The target is peptide deformylase from Planctomycetota.

Target sequence: MPVTPLPSEVDPAALRIVLYPHPVLREVAQPLDEVDDHVRGVADRMIELMHEARGVGLAAPQVGLPWRMFVINPTNEPGEDTVIINPQLSSPGSHTEPRDEGCLSLPGITAEVTRPTEITLSALDRDGNPFTLSSDDFPARVWQHEYDHLDGVLILDKMTRIDRMANKRAIAELEAGGA

Starting minibinder sequence: NPPPKPARLIVEYGSLVFNFLMAGDRLYVVVEDLKTGNEDDFKVQTRGLSNEEILEKAVAEYEKIAEKNGFDISSDDAAELIGEAIAELREALQ

Folding the sequences together gives this model.
């Protein structure tokens, strides 16, 4: 039985970036069964929110939807927004690097996260067509960051002890605001 | 506005690994002993303090956690290591 996207009651214009500790950020997102105009409308709204927040990526859980979809623009160049649906990651390189990361759902938090520098992405585009890309540059890090959101994984889970110390107050403030 | 970029440094001495982070008006230090697996940490205010004043406070904090965890490095060696780290981190933030 096909699983349809969320019901038509999802109004893309009403979507907003949700902040930790919103429970949807910890859910394992579900694959979309089909890519239709409703899904594209949500993707377009996510792109708007990503640009407004000056991010290079945004995952559907960050707008309150448990969908396996994210949008990116790692270069921040016009016309290079990409919609990525039902992604799979494969072939991580053996070389890893630590780099500072932030998250639009964790305002005020920066953490150094170690990730493979190279990886392959397979997904559906906004028209439902399969594609495969590989990168050994910044896009690889963005893909992995956004993919983590689809499994309910946040940089809070990947930060080292020293970053946890440095971010303790900011994390506590977010948790208190969520109550 | 993203937070100010921190300065970071990792220094190994014997079985100890010192991880330093200078951000905002604080120095954060995590010390791990790879031989025992013991790990502990401290922080020191840096606002308005000279490198020498920060070092004095950091050594005092180090001594507390070193006694607690059995870290096998003298206070003189720790002071030299931490002092060099403070100087390097402050230069990186300029």
């Amino acid at each position: 039985m096909p699983v349809t996207p969320l019901p038509s009651e999802v109004d893309p214009a009403a979507l907003r970036i949700v902040l930790y500790p919103h429970p949807v950020l910890r859910e394992v997102a579900q694959p979309l069964d089909e890519v239709d105009d409703h899904v594209r409308g949500v993707a377009d709204r996510m792109i708007e929110l990503m640009h407004e927040a000056r991010g290079v990526g945004l995952a559907a859980p960050q707008v309150g939807l448990p969908w396996r979809m994210f949008v990116i623009n790692p270069t921040n160049e016009p016309g290079e927004d990409t919609v990525i649906i039902n992604p799979q990651l494969s072939s991580p390189g053996s070389h890893t690097e630590p780099r500072d990361e932030g998250c639009l759902s964790l305002p005020g938090i920066t953490a150094e996260v170690t990730r493979p520098t190279e990886i392959t992405l397979s997904a559906l585009d906004r028209d439902g067509n399969p594609f495969t890309l590989s990168s050994d540059d910044f896009p690889a890090r963005v893909w992995q960051h956004e993919y983590d959101h689809l499994d309910g994984v946040l940089i809070l889970d990947k930060m080292t002890r020293i970053d946890r110390m440095a971010n303790k107050r900011a994390i506590a403030e977010l948790e208190a605001g969520g109550a | 506005n993203p937070p100010p970029k921190p300065a970071r440094l990792i220094v190994e001495y014997g079985s100890l690994v010192f991880n330093f982070l200078m951000a905002g008006d604080r120095l954060y230090v995590v010390v791990e002993d790879l031989k025992t697996g013991n790990e502990d940490d401290f922080k020191v205010q840096t606002r308005g303090l000279s490198n020498e004043e920060i070092l004095e406070k950091a050594v005092a904090e180090y001594e507390k956690i070193a006694e607690k965890n059995g870290f096998d490095i003298s206070s003189d060696d720790a002071a030299e290591l931490i002092g060099e780290a403070i100087a390097e981190l402050r230069e990186a933030l300029q």

All structures and changes in binding described here are computed predictions, not measurements.

What happens when the starting binder takes the substitutions L21V and E39W? Predicted affinity falls sharply, and the starting design remains the current lead. In that design, binder Leu21 rests against target Ile162, while binder Glu39 lies along target Arg161 and forms a salt bridge with it. Valine has a shorter reach than leucine, and tryptophan replaces a negative charge with a bulky ring. Either could be costly, but the candidate cannot be placed reliably on the target, so its contacts are unknown.

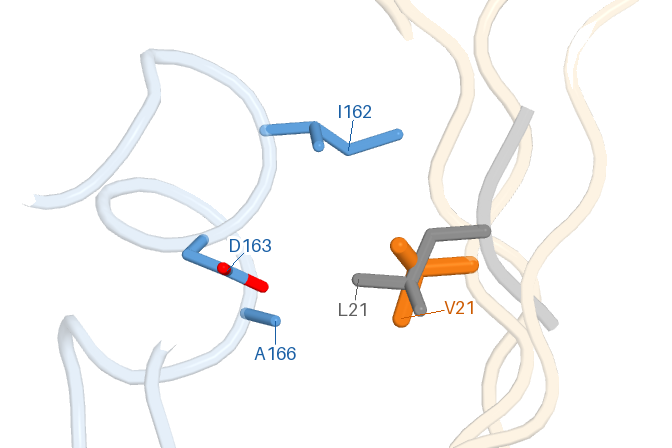
L21V is shown with the old side chain in gray, the new one in orange, and target Ile162, Asp163 and Ala166 in blue. The close-ups each come from a single predicted structure, whose polar contacts are dashed; the description keeps to bonds found in a majority of the models.

How does the binder fare with P3T, V30I and D40E? Predicted affinity is essentially unchanged, and none of them is kept. Binder Thr3 makes a hydrogen bond to target Thr110, which the proline only grazed. Ile30 retains valine's contacts with target Arg161 and Ile162 and reaches Met165 too, while binder Pro6 settles against Thr110. Glu40, however, loses the salt bridge that Asp40 made to Arg161. The gains and the loss may cancel, or each may matter little.

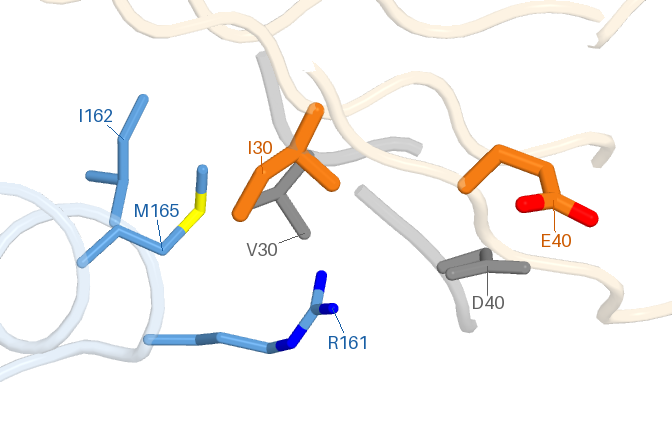
V30I and D40E are shown with target Arg161, Ile162 and Met165.

What do R8S, N19F and E39D do together? They bring a large fall in predicted affinity and leave no dependable model of the complex. In the current lead, binder Arg8 forms salt bridges with an acidic cluster on the target: Asp100, Glu112 and Asp163. Short, neutral serine cannot replace these. Phenylalanine also adds bulk where Asn19 met target Ile162, and aspartate shortens the reach toward target Arg161, so the blame cannot be assigned to one substitution.

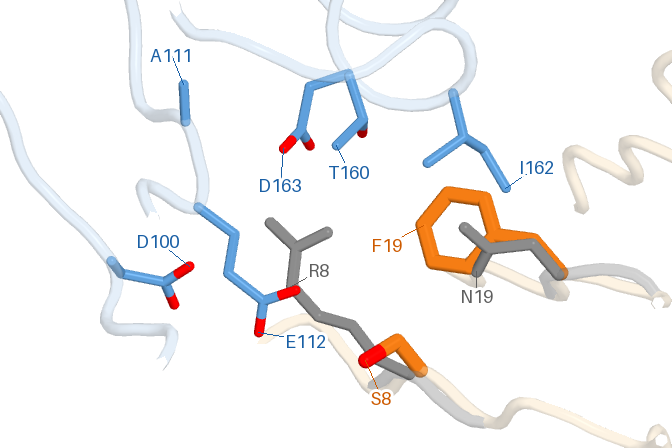
R8S and N19F are overlaid on the earlier design's pose, near target Asp100, Glu112, Ile162 and Asp163.

What if V30I is paired with F42I? Predicted affinity holds about level, and the current lead stays. Binder Ile30 again adds target Met165 to its contacts, while position 42 only brushes that methionine with either side chain. Elsewhere, binder Leu21 gains contact with target Ala166, but binder Arg26 comes near the similarly charged target Arg169. Isoleucine thus appears tolerated at position 30, with no evident benefit from the extra packing.

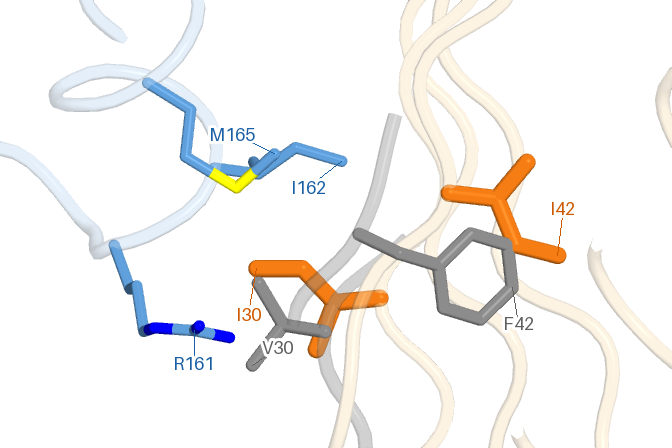
V30I and F42I appear beside target Arg161, Ile162 and Met165.

How does a candidate with R8M, F20L and F42L compare? Its predicted affinity is far lower, and its position on the target is uncertain. Binder Phe20 and Phe42 make only glancing contact with target Ile162 and Met165, respectively, though they could matter to the binder's own fold. Methionine keeps much of Arg8's length but none of its charge, making the loss of pairing with the acidic cluster a plausible cause.

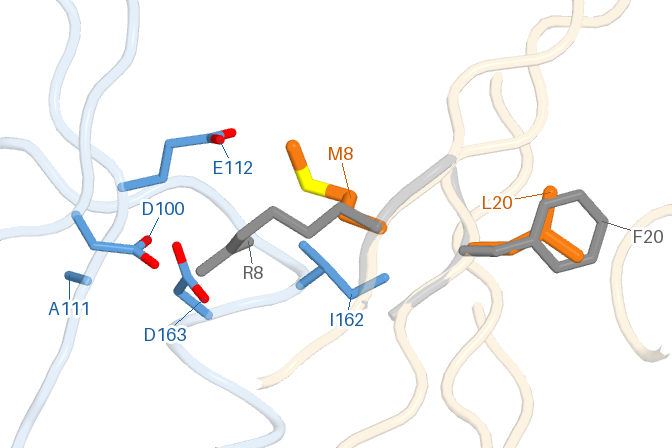
R8M and F20L are superimposed on the earlier design's pose, with target Asp100, Glu112, Ile162 and Asp163.

What follows from P3S, L21G and Y28M? Predicted affinity falls steeply, with no trustworthy bound arrangement to inspect. In the current lead, binder Tyr28 covers a nonpolar helical patch formed by target Ile162, Met165 and Ala166, and binder Leu21 joins it on Ile162. Glycine removes the leucine side chain, and methionine trades a broad ring for a flexible chain. Thinner coverage of this patch seems a likelier cause than losing Pro3's faint contact with target Thr110.

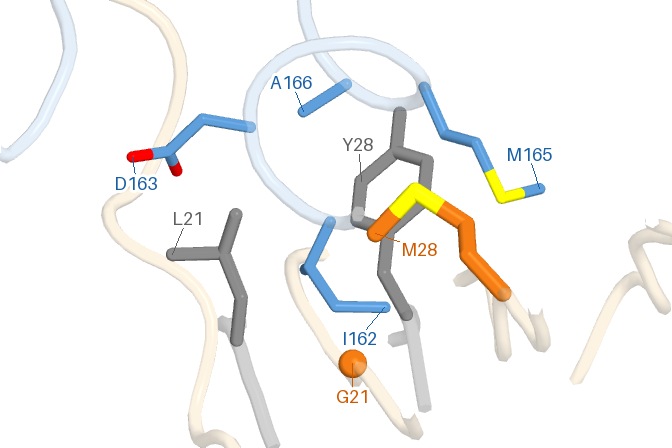
Y28M and L21G are drawn with target Ile162, Asp163, Met165 and Ala166.

Where do N19V and Y28I leave the binder? They leave it far below the current lead in predicted affinity, and its contacts cannot be read with confidence. Both new side chains are hydrophobic and suit strands, but isoleucine may be unable to span target Ile162, Met165 and Ala166 as Tyr28 does. Shape may therefore count alongside hydrophobicity, although replacing binder Asn19 next to Ile162 could also contribute.

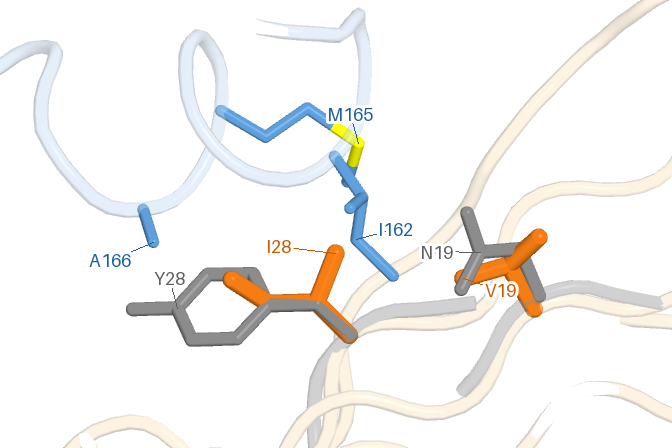
Y28I and N19V are placed on the earlier design's pose beside target Ile162, Met165 and Ala166.

What is the effect of R8N with N19Y? The fall in predicted affinity is large, and no clear binding geometry emerges. Asparagine can form hydrogen bonds, but it lacks the charge and reach that binder Arg8 offers target Asp100, Glu112 and Asp163. Tyrosine at position 19 might also crowd target Ile162. Serine, methionine and asparagine at position 8 all accompany heavy losses, which suggests that the arginine matters, though it is never replaced alone.

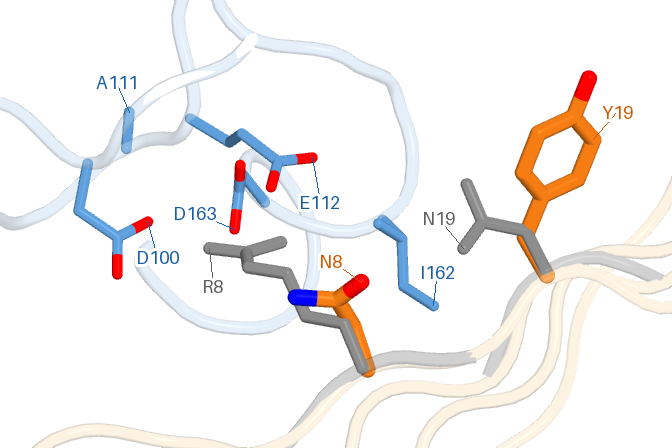
R8N and N19Y are overlaid on the earlier design's pose, with target Asp100, Glu112, Ile162 and Asp163.

How does the binder respond to P6R and V30N? Predicted affinity falls, and the pair is dropped. Arg6, in a binder loop, lies against target Thr110 and forms a salt bridge with target Asp163, where proline hardly engaged the target. Meanwhile, Asn30 keeps contact with target Ile162 but loses valine's packing against Arg161. A polar amide in this closely packed spot may cost more than the loop gains.

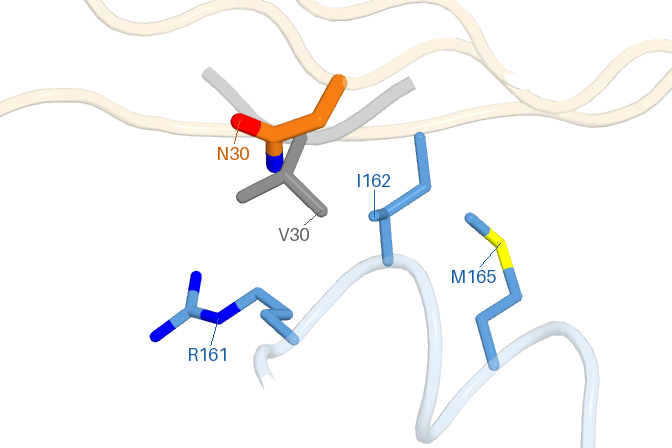
V30N is shown against target Arg161, Ile162 and Met165.

What happens with N19W and L21K? Predicted affinity falls a long way, and the candidate has no reliable placement on the target. Both positions lie on the binder's second strand and contact target Ile162 in the current lead. Lysine would bring a charge to a nonpolar surface that suits leucine, and tryptophan may be too large for the space asparagine occupies. Either substitution could account for the loss.

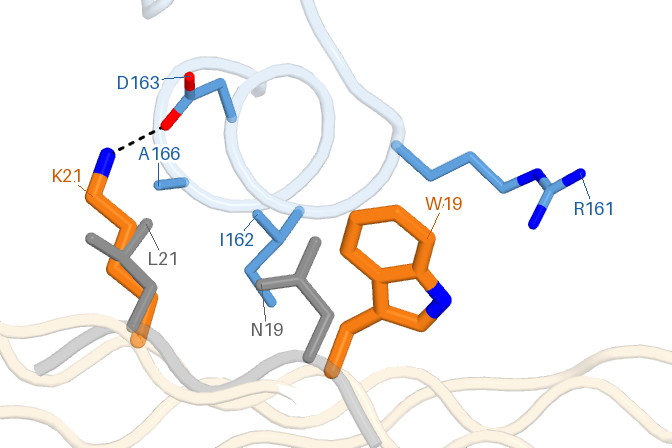
L21K and N19W are drawn with target Arg161, Ile162, Asp163 and Ala166.

What comes of N19S and K43A? Predicted affinity rises, and this candidate becomes the current lead. Binder Ser19 only skims target Ile162, against which asparagine had packed, and position 43 has no lasting target contact before or after. Binder Arg26 also approaches target Arg169, a pairing of like charges that would not ordinarily help. The contacts do not explain the gain, and neither substitution can claim it alone.

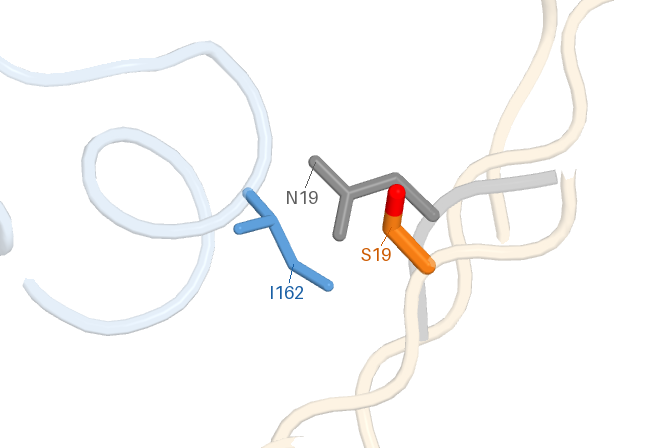
N19S is shown next to target Ile162.

How do E32K, E39V and D76E affect the current lead? Predicted affinity falls, so all three are set aside. Val39, on the binder's fourth strand, still lies against target Arg161 but cannot form glutamate's salt bridge. Binder positions 32, on the third strand, and 76, in the second helix, make no persistent target contact with either side chain. The missing charge pair is the most direct explanation, though indirect effects of the other substitutions remain possible.

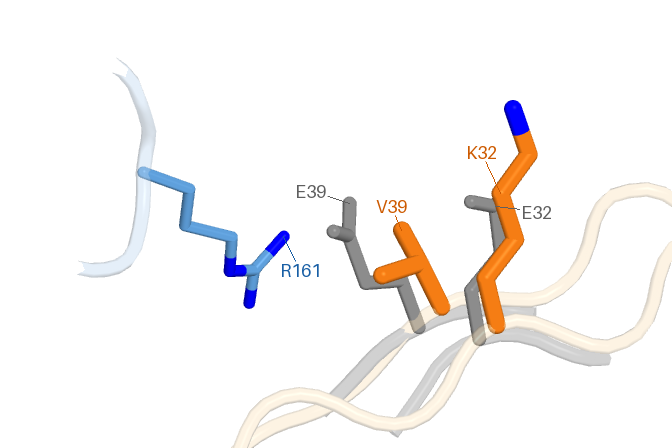
E39V and E32K appear with target Arg161.

What if the binder takes E39L and F42Y? This candidate also falls below the current lead in predicted affinity. Binder Leu39 preserves the packing against target Arg161 and gives up the salt bridge, while Tyr42 grazes target Met165 much as phenylalanine does. Two different nonpolar side chains at position 39 have now kept the contact and accompanied a loss, which suggests that packing alone does not make up for glutamate's negative charge.

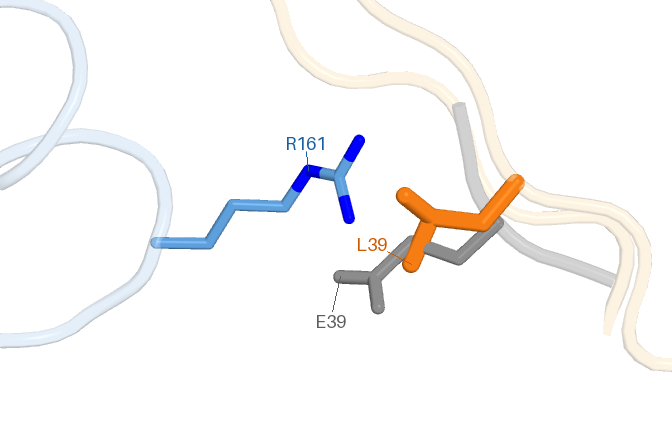
E39L is shown beside target Arg161.

What results from combining P6R with S19Q? Predicted affinity rises, and both substitutions pass into the current lead. Binder Arg6 rests against target Thr110, whereas proline made only faint contact with target Asp100 and Thr110. This time it forms no salt bridge to target Asp163, though a positive charge may suit the acidic surroundings. Binder Gln19, like serine, hardly meets target Ile162. The fuller loop contact is a plausible source of the gain, but its effect cannot be separated from glutamine's. The result also points toward V30N as the likelier cause of the earlier loss with P6R.

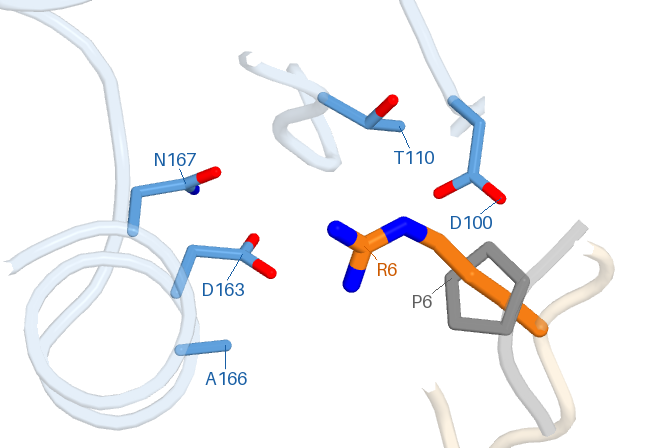
P6R is drawn with target Asp100, Thr110, Asp163, Ala166 and Asn167.

How does a candidate with R6Y, F20P and Y28M fare? Predicted affinity falls heavily, the bound arrangement is uncertain, and the current lead stands. Tyrosine removes the positive charge from the binder loop beside target Thr110. Proline at position 20 could disrupt the second strand, since it lacks a backbone hydrogen bond donor. Methionine again removes the ring that covers target Ile162, Met165 and Ala166. Any of these could contribute, although every replacement of binder Tyr28 has come with a large loss.

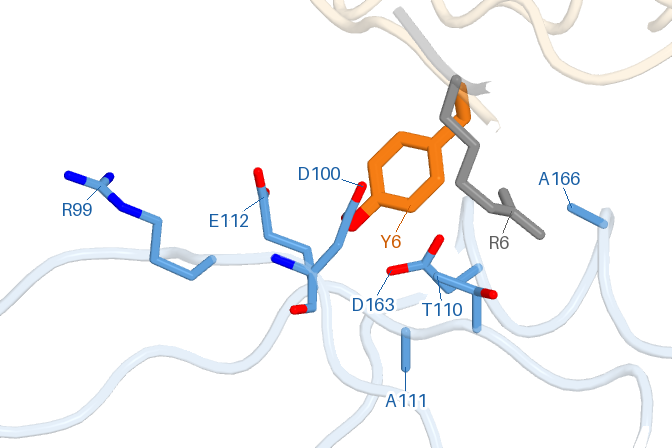
R6Y is overlaid on the earlier design's pose, near target Asp100, Thr110, Glu112 and Asp163.

What do V30F and E39W do? They cause a steep fall in predicted affinity, leaving no contacts that can be trusted. In the current lead, binder Val30 fits against target Arg161 and Ile162, and binder Glu39 pairs with the same arginine. Two large aromatic rings may overcrowd this region, and tryptophan cannot supply the salt bridge. Because E39W also appears in another heavy loss, the cost of phenylalanine itself is unclear.

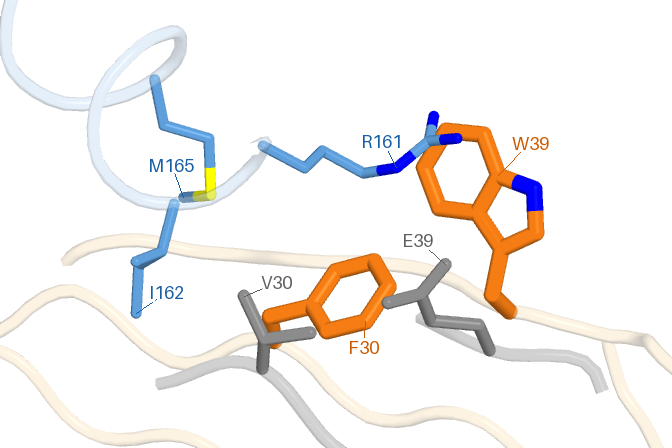
V30F and E39W are shown with target Arg161, Ile162 and Met165.

Where do A23V, E52R and E88R take the binder? Predicted affinity rises, and all three are kept. Val23, on the binder's second strand, just reaches target Ala166, where alanine had no regular contact. Positions 52 and 88 lie in the binder's helices and have no sustained target contact before or after. Valine may extend the nonpolar interface a little, and the two charge reversals could alter the binder's stability or its long-range attraction to the target. The contacts alone do not settle which matters.

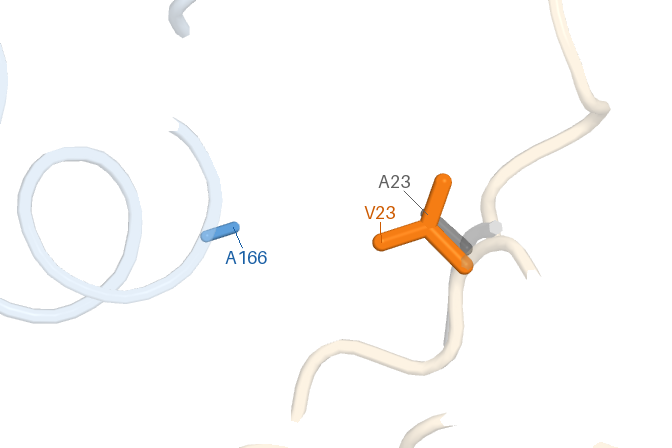
A23V is shown next to target Ala166.

This last candidate is the best overall. It differs from the starting design by P6R, N19Q, A23V, K43A, E52R and E88R, its predicted affinity is far higher, and its interface is modelled with confidence.

Final minibinder sequence: NPPPKRARLIVEYGSLVFQFLMVGDRLYVVVEDLKTGNEDDFAVQTRGLSNREILEKAVAEYEKIAEKNGFDISSDDAAELIGEAIARLREALQ

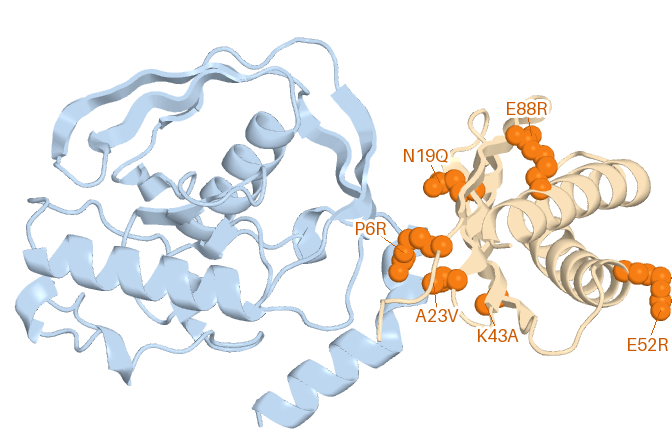
The whole final complex is shown with the target in pale blue, the binder in pale orange, and the side chains that differ from the start as orange spheres.

For this target, the predictions favor a binder whose strands cover a nonpolar helical patch and match the charges around it. Binder Tyr28 supplies a broad ring over target Ile162, Met165 and Ala166, supported by Leu21 and by valine or isoleucine at position 30. The long, positive side chain of binder Arg8 meets target Asp100, Glu112 and Asp163, while the acidic binder residues Glu39, Asp40 and Asp41 pair with target Arg161. At the margins, gains accompany arginine at position 6 against target Thr110, polar serine or glutamine at 19, and valine at 23, always alongside other substitutions.

The predictions disfavor candidates that remove the charge at binder position 8 or 39, replace the ring at 28, shrink or charge position 21, put a polar or bulky aromatic side chain at 30, or put valine or an aromatic ring at 19. Since these substitutions all come in combinations, the firmest advice follows the repeated patterns: keep binder Arg8, Leu21, Tyr28 and Glu39, and look for predicted gains around them.